# Reading a nanobody interface, one mutation at a time

Our target is a bacterial protein, a nucleotidyltransferase substrate binding protein of the HI0074 family, and the sequence shown may be one domain of it.

Target sequence: MKRFKQIASDYKRAYERLKEAADTAKTTLEIDGTIQRFEFTFELSWKLIKAYLEKEGIICNSPRKCFKEAYKLGIIENEDTWLEMIDDRNLTVHTYDDKTSRAIFDRIKDHYVIELKKLLELDG

The binder is a nanobody, a single antibody domain that reaches its target mainly through three loops, CDR1, CDR2 and CDR3. Residues are numbered sequentially along each chain.

Starting design: EVQLVESGGGQVETGGSLRLSCQASGSTSSINAEAWFRQRPGKEREFVATIFVKSGFTTYGSSVKGRFTISRDNAKSTVYLQMNSLKPEDTAVYYCYADWNGRDSWGQGTQVTVSS

Here is the predicted structure of the unmutated complex.
Amino acid sequence: MKRFKQIASDYKRAYERLKEAADTAKTTLEIDGTIQRFEFTFELSWKLIKAYLEKEGIICNSPRKCFKEAYKLGIIENEDTWLEMIDDRNLTVHTYDDKTSRAIFDRIKDHYVIELKKLLELDG
Amino acid sequence: EVQLVESGGGQVETGGSLRLSCQASGSTSSINAEAWFRQRPGKEREFVATIFVKSGFTTYGSSVKGRFTISRDNAKSTVYLQMNSLKPEDTAVYYCYADWNGRDSWGQGTQVTVSS
């Protein structure tokens, strides 16, 4: 499927850039950059799941729906972590302070990059 | 409507094997995927295995990969879970699940008990 393969290629690049930033970020600017890469990788993650499921005849039209379906069908294992990513992604679209940025960054580094990596194995 | 009925549960010794069946009825041509979940004592329901009807692609939970095999007889609308090398931690109620036209159907569950 051309659409799935294009999204998968974009996702792999986005994930790699996110992982690099999460591993190396030290300054406030670098932390903000990591969060921005998380936003982009997150958007691609549920769109990748959506494209995969559509090939199998299964429709999901929101991050929450797609992650719940993905869990029920074994594409992802840690449903709670994926739903938590939705909450943090929503926080990133609003103005927030350095404490909130640090907390989001820590969750990205410690929990989210691990889960996001698992989608690299999704095969079309 | 899709209805699911599990069977094949029971008691088995560690290292043994068991085969679960899940018979679908009703609007079975609308089923996109079928899966097995389990609920271990005191735990949340967890994913075991999925088979996608159109592609035949299968996925497995990390704790059962290599030991369990999901398969489907499309003509009978029946999905199977072959459970080998069973461990006491596999003791659970096993539930069949189906996605059909974006809807969820769950079976009643069948008990599997693995004795040490």

The site combines helices and loops. Target helices supply Tyr52, Leu53, Lys55, Glu56, Glu69, Lys72, Leu73 and Glu121; loops supply Gly57, Ile58, Ile59, Gly74, Ile75, Glu77, Leu122 and Asp123. So there are greasy patches, an aromatic ring and charges of both signs.

In the starting design, binder Phe52 in CDR2 packs against target Tyr52, Glu56, Ile58 and Leu73. Binder Thr50 and Thr59 use their side chains to hydrogen-bond to the backbone of target Leu73. Framework residues Phe37 and Phe47 cover target Lys72 and the Leu73–Gly74 stretch. Everything that follows, structures and outcomes alike, is computed by prediction and judged at the binding interface; nothing here is measured in the laboratory.

## 1. p.Asn32Thr

We begin in CDR1. Binder Asn32 packs on target Gly57 and Ile58, and its side chain hydrogen-bonds to the backbone of Gly57. The mutation swaps the amide for a smaller side chain carrying a hydroxyl and a methyl.

Predicted affinity is essentially unchanged, so the starting design remains the working design. Thr32 still packs on Gly57 and Ile58 but loses the hydrogen bond. Retained packing may offset that loss. Elsewhere, the backbone of Ser55 gains a hydrogen bond to target Glu56, while that of Ser62 loses one to Glu77.

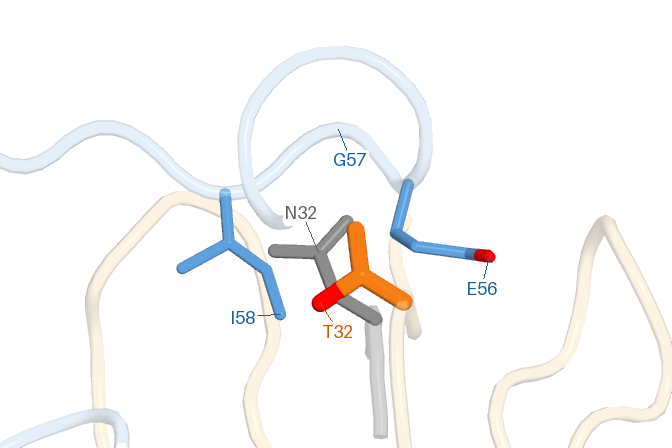
Binder p.Asn32Thr in close-up, with the old side chain in gray, the new one in orange and target residues Glu56, Gly57 and Ile58 in blue. Throughout, dashed lines are the polar contacts of just the one model drawn; the text follows the consensus of the predictions, so the two can differ.

## 2. p.Ser55Pro

Now CDR2. The side chain of binder Ser55 hydrogen-bonds to target Glu56. Proline has no hydroxyl, and its ring restricts the backbone.

The mutant is a far poorer predicted binder, and we set it aside. The model no longer settles on a reliable way of docking, so there are no new contacts to interpret. Losing the hydroxyl or stiffening the loop could each be responsible.

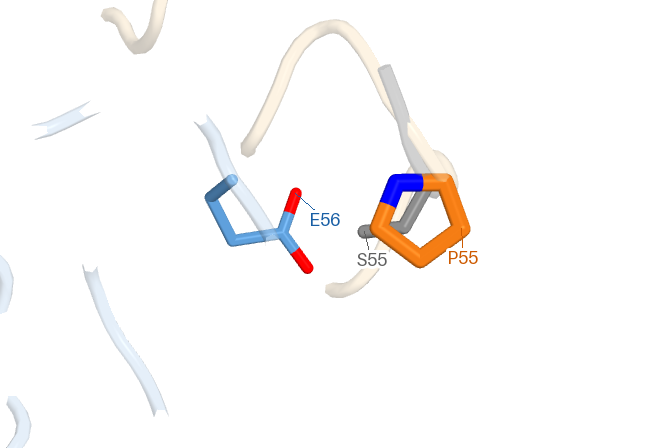
Binder p.Ser55Pro laid onto the earlier design's pose, with target Glu56.

## 3. p.Gly102Asn

In CDR3, binder Gly102 makes no steady contact with the target. Asparagine gives this position a polar side chain.

This mutant is a better predicted binder and becomes the working design. The Asn102 side chain hydrogen-bonds to the backbone of target Ile59 and packs on the same residue. A likely reason is simply that a polar side chain now reaches a surface that glycine leaves untouched.

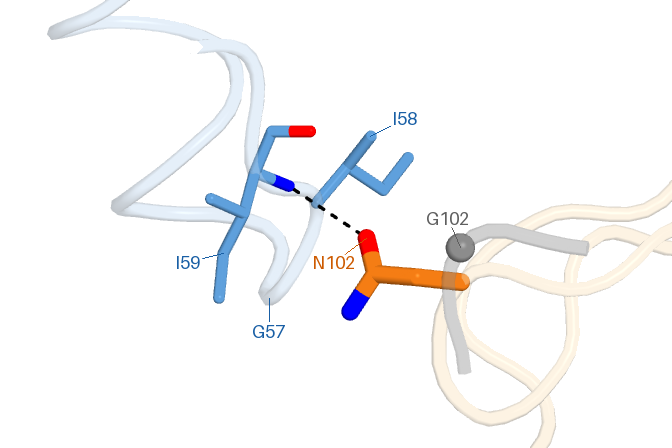
Binder p.Gly102Asn beside target residues Gly57, Ile58 and Ile59.

## 4. p.Ala33Leu, p.Phe57Leu and p.Asn102Phe

Three mutations arrive together, one per CDR loop. Binder Ala33 only grazes target Ile58 and Leu73. Phe57, in the current model, lightly touches Tyr52 and Asp123. Asn102 has the Ile59 contacts we have just seen. The changes enlarge position 33, remove an aromatic ring at 57 and replace a polar group with a ring at 102.

Predicted affinity decreases sharply, and the working design stays as it was. Binding is no longer modelled with confidence. Added bulk may be hard to fit, but the trio cannot tell us which mutation does the damage.

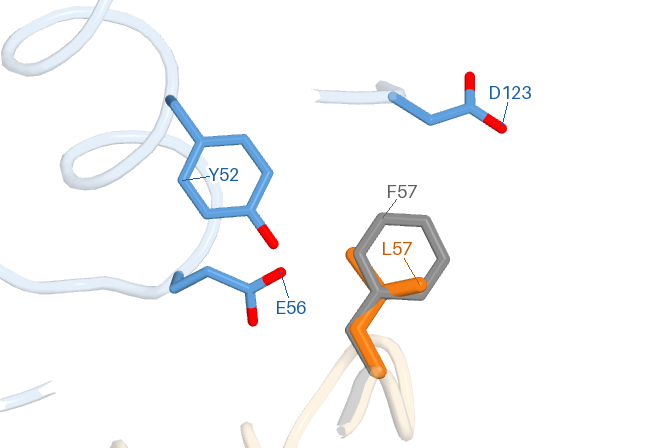
Binder p.Phe57Leu, from the triple mutant, laid onto the earlier design's pose with target residues Tyr52, Glu56 and Asp123.

## 5. p.Phe57Tyr

Here position 57 is changed alone. Phe57 has that same light touch on target Tyr52 and Asp123; tyrosine keeps the ring and adds a hydroxyl.

The mutant is about as good a predicted binder as its parent, and we do not carry it forward. Tyr57 packs on target Tyr52, which fits the preserved aromatic character. Meanwhile, binder Asp104 now sits near target Glu69, a pairing of like charges that may cancel some of the benefit.

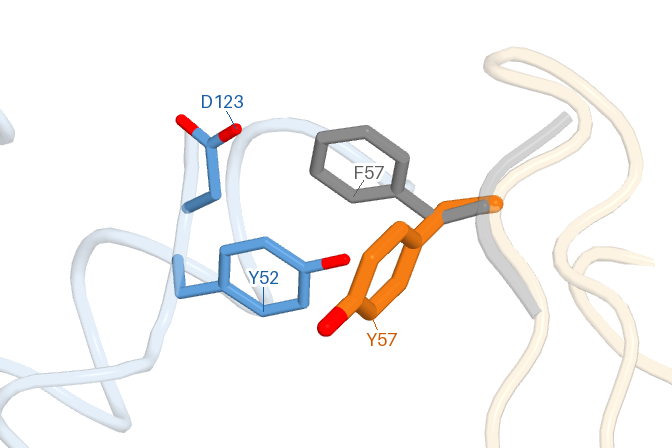
Binder p.Phe57Tyr with target residues Tyr52 and Asp123.

## 6. p.Ser55Gly

Back to Ser55, whose side chain hydrogen-bonds to target Glu56. Glycine removes the side chain altogether and leaves a more flexible backbone.

Predicted affinity falls steeply, and the mutation is not kept. Again the model finds no dependable arrangement of the two proteins. In this version of the design, the lost side-chain hydrogen bond may matter, though without a trustworthy pose that remains a guess.

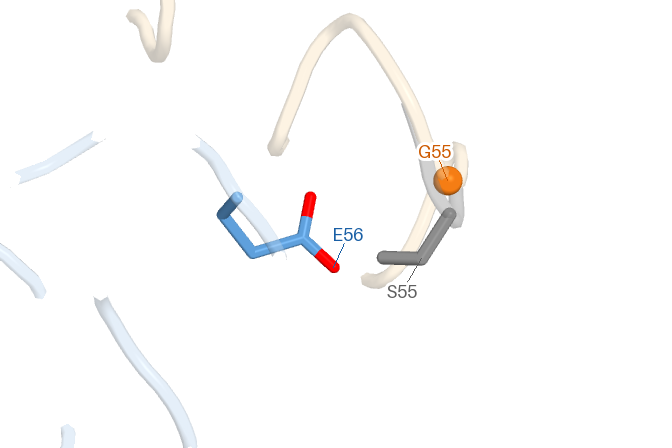
Binder p.Ser55Gly facing target Glu56.

## 7. p.Asn32Ser, p.Phe52Ser and p.Tyr97Phe

Another triple mutant. Binder Asn32 hydrogen-bonds through its side chain to the backbone of target Gly57 and packs on Gly57 and Ile58. Phe52 packs on Tyr52, Glu56, Ile58, Leu73 and Ile75. Tyr97, in CDR3, lies against Lys72. Two side chains shrink to serine, while the tyrosine loses only its hydroxyl.

The result is a much poorer predicted binder, so the working design is unchanged. No credible docked structure survives. Replacing Phe52 with a small polar residue would remove a broad hydrophobic contact, a plausible cause, but the three mutations are not separated.

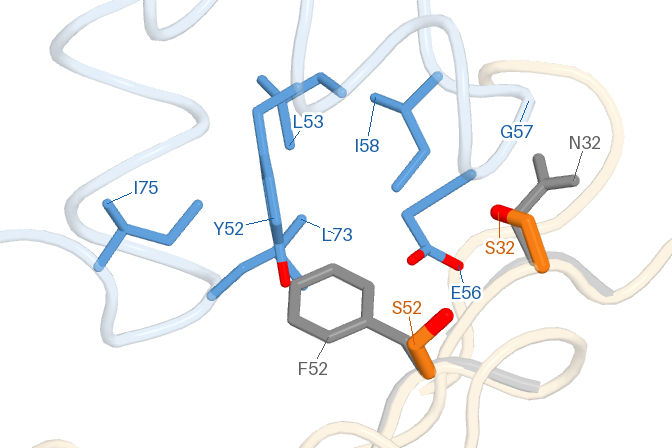
Binder p.Phe52Ser and p.Asn32Ser laid onto the earlier design's pose, with target residues Tyr52, Leu53, Glu56, Gly57, Ile58, Leu73 and Ile75.

## 8. p.Asp99Arg

Binder Asp99, in CDR3, packs on target Ile58 but also lies close to Glu69, negative beside negative. Arginine reverses the charge and lengthens the side chain.

This is a far better predicted binder, and it becomes the working design. Arg99 keeps the packing on Ile58 and forms a salt bridge with Glu69. Turning a repulsion into an attraction is the likely reason. Around it, the Asn32 side chain shifts its hydrogen bond from the backbone of Gly57 to that of Glu56, and binder Trp106 now packs on Lys72.

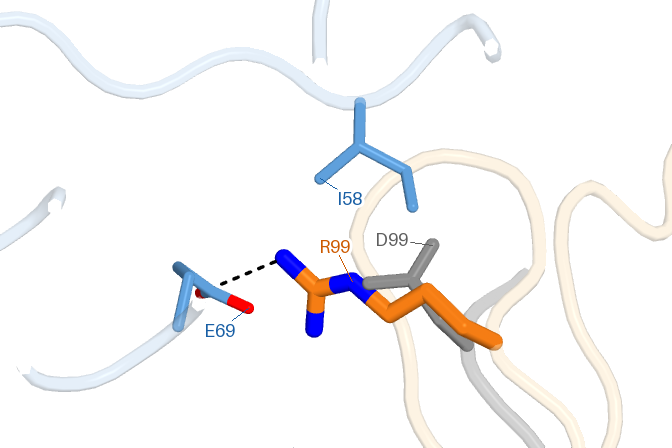
Binder p.Asp99Arg with target residues Ile58 and Glu69.

## 9. p.Ser55Gly, with Arg99 present

The same mutation as in the sixth trial, now in a different background. Ser55 still hydrogen-bonds to target Glu56 through its side chain.

This time predicted affinity barely moves, and the working design keeps Ser55. Gly55 hydrogen-bonds to Glu56 through its own backbone, and binder Phe52 additionally packs on Leu53. The stronger charge pairing at Arg99 may make the interface more tolerant here.

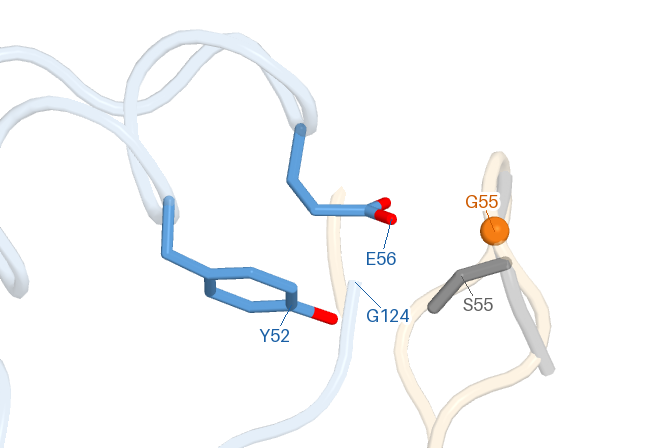
Binder p.Ser55Gly in the Arg99 background, with target residues Tyr52, Glu56 and Gly124.

## 10. p.Asn102Asp

In the present model, binder Asn102 only brushes target Ile58 and Ile59. Aspartate is similar in size but negatively charged.

The mutant ranks level with its parent, and Asn102 stays. Asp102 makes no steady contact, and Asn32 stops packing on Gly57. With so little contact at 102 to begin with, a small effect is unsurprising.

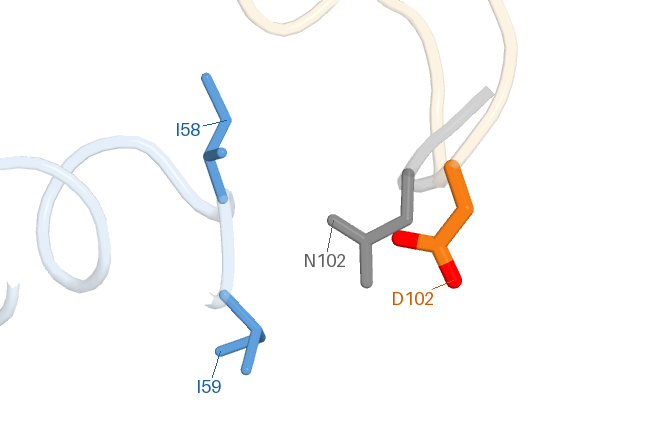
Binder p.Asn102Asp near target residues Ile58 and Ile59.

## 11. p.Tyr97Asp

Binder Tyr97 lays its ring against target Lys72. Aspartate offers a negative charge instead, which on paper might attract the lysine.

It is a poorer predicted binder, and we leave it behind. Asp97 makes no steady contact, Trp106 loses its packing on Lys72, and Arg99 ends up near that lysine, like charge beside like. The missing aromatic surface probably costs more than the new charge returns.

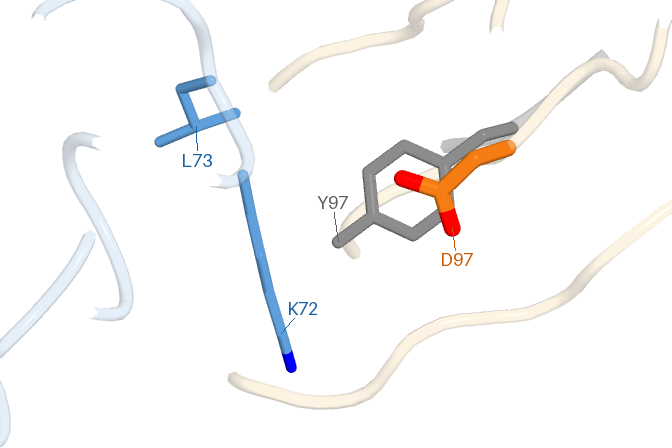
Binder p.Tyr97Asp with target residues Lys72 and Leu73.

## 12. p.Ser55Arg

Once more at Ser55, with its side-chain hydrogen bond to target Glu56. Arginine is long and positive, and Glu56 is negative.

Even so, predicted affinity decreases, and Ser55 remains. Arg55 does form a salt bridge with Glu56, packs on Lys55 and Glu56, and hydrogen-bonds to the backbone of Gly124. But it also crowds the positive Lys55, a likely penalty, while Asn32 loses its packing on Gly57 and Trp106 its packing on Lys72.

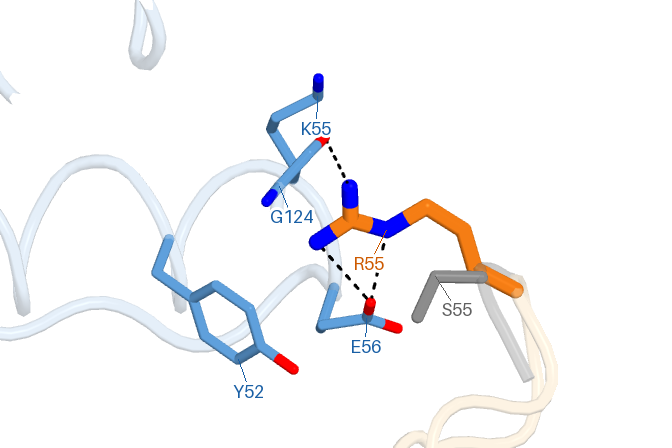
Binder p.Ser55Arg with target residues Tyr52, Lys55, Glu56 and Gly124.

## 13. p.Ser55Gly, p.Phe57Tyr and p.Tyr97Phe

Three mutations together. Ser55 hydrogen-bonds to target Glu56, Phe57 packs on Tyr52 and Leu122, and Tyr97 packs on Lys72. The first removes a side chain; the other two exchange one aromatic residue for another.

The combination is a better predicted binder and becomes the working design. Gly55 uses its backbone to hydrogen-bond to Glu56, Tyr57 extends its packing to Asp123, Phe97 still covers Lys72, and Phe52 adds Leu53. Keeping both rings may help, but the gain belongs to the set, not to any one member.

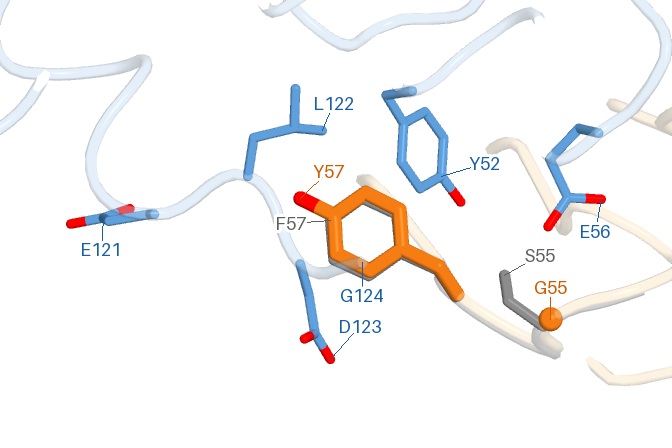
Binder p.Phe57Tyr and p.Ser55Gly with target residues Tyr52, Glu56, Glu121, Leu122, Asp123 and Gly124.

## 14. p.Gly55Asn

Binder Gly55 now holds target Glu56 through a backbone hydrogen bond. Asparagine puts a polar side chain back.

The mutant is a poorer predicted binder, and Gly55 stays. Yet Asn55 keeps the backbone bond and adds side-chain hydrogen bonds to Tyr52 and Glu56. The contacts do not explain the drop; more hydrogen bonds do not guarantee a better prediction.

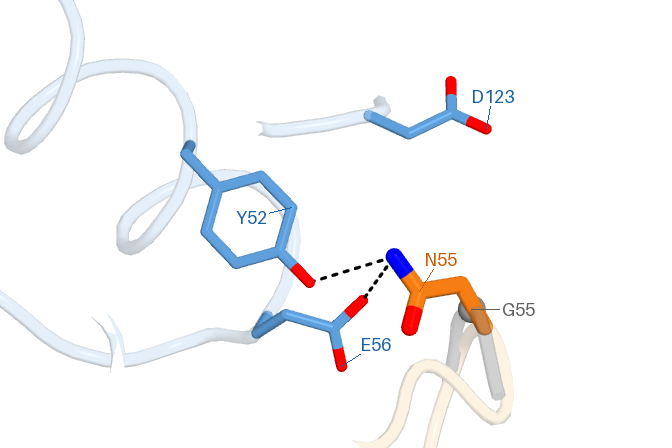
Binder p.Gly55Asn with target residues Tyr52, Glu56 and Asp123.

## 15. p.Ala33Phe, p.Phe52Val and p.Tyr57Val

Binder Ala33 grazes target Ile58 and Leu73. Phe52 packs on Tyr52, Leu53, Glu56, Leu73 and Ile75, and Tyr57 on Tyr52, Leu122 and Asp123. Position 33 gains a ring, while 52 and 57 each lose one.

Predicted affinity collapses, and the working design is retained. The model gives no convincing bound structure. Valine is hydrophobic but much smaller than either aromatic, so lost surface is a reasonable suspect, alongside the bulk added at 33.

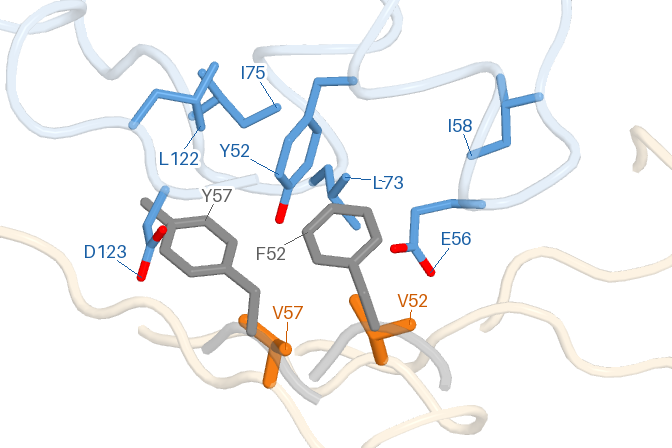
Binder p.Phe52Val and p.Tyr57Val laid out against target residues Tyr52, Glu56, Ile58, Leu73, Ile75, Leu122 and Asp123.

## 16. p.Lys54Thr

Binder Lys54, in CDR2, hydrogen-bonds to target Glu56 through its backbone. Threonine shortens the side chain and removes its positive charge.

The prediction is practically the same, so Lys54 stays. Thr54 makes the same backbone hydrogen bond, which probably explains why the side chain matters little.

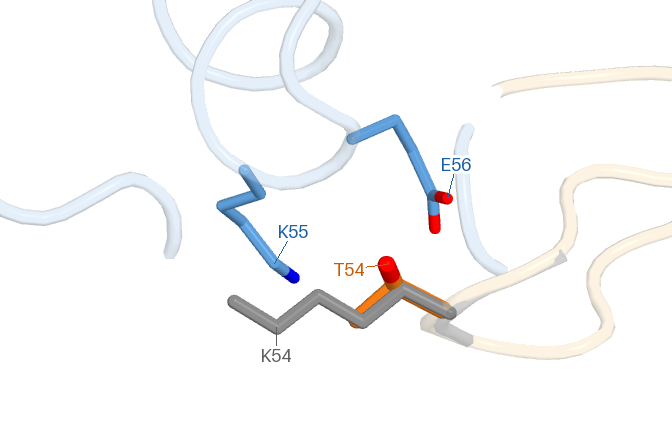
Binder p.Lys54Thr with target residues Lys55 and Glu56.

## The design we end with

The overall best is the triple mutant from the thirteenth trial. Relative to the start it carries p.Ser55Gly, p.Phe57Tyr, p.Tyr97Phe, p.Asp99Arg and p.Gly102Asn, and it is a far better predicted binder.

Final design: EVQLVESGGGQVETGGSLRLSCQASGSTSSINAEAWFRQRPGKEREFVATIFVKGGYTTYGSSVKGRFTISRDNAKSTVYLQMNSLKPEDTAVYYCFARWNNRDSWGQGTQVTVSS

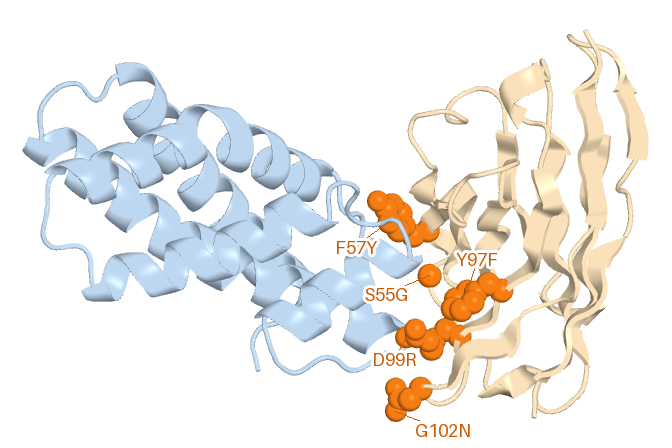
The whole final complex, with the target in pale blue, the binder in pale orange and the side chains that differ from the start as orange spheres.

## What this target wants from a binder

The clearest lesson is charge. The predictions favor a positive side chain at binder position 99, where arginine pairs with target Glu69 and still packs on Ile58; a negative one there faces repulsion. Asp104 complements this by pairing with target Lys72.

Next comes aromatic surface. At 97, tyrosine and phenylalanine both cover Lys72, whereas aspartate is disfavored. At 57, either of those aromatics is accepted. Phe52 fills the central hydrophobic patch, and both mutants that shrink it fail in prediction, though always in company with other changes. Large residues at 33 are likewise suspect but never tested alone.

Position 55 depends on context. Glycine is predicted to be damaging before Arg99 is present and tolerated afterwards; proline, arginine and asparagine are each disfavored in the designs where they are tried. At 102, asparagine improves on glycine, and aspartate later does about as well. Threonine is tolerated at 32 in the starting design, and at 54 in the last one.

Finally, the predictions favor leaving the untested supports in place: Thr50 and Thr59 on the backbone of Leu73, Phe37 and Trp106 on Lys72, Phe47 on Leu73 and Gly74, and the backbone of Ser62 on Glu77. Match the charges, keep the rings, and be wary of adding bulk or contacts for their own sake.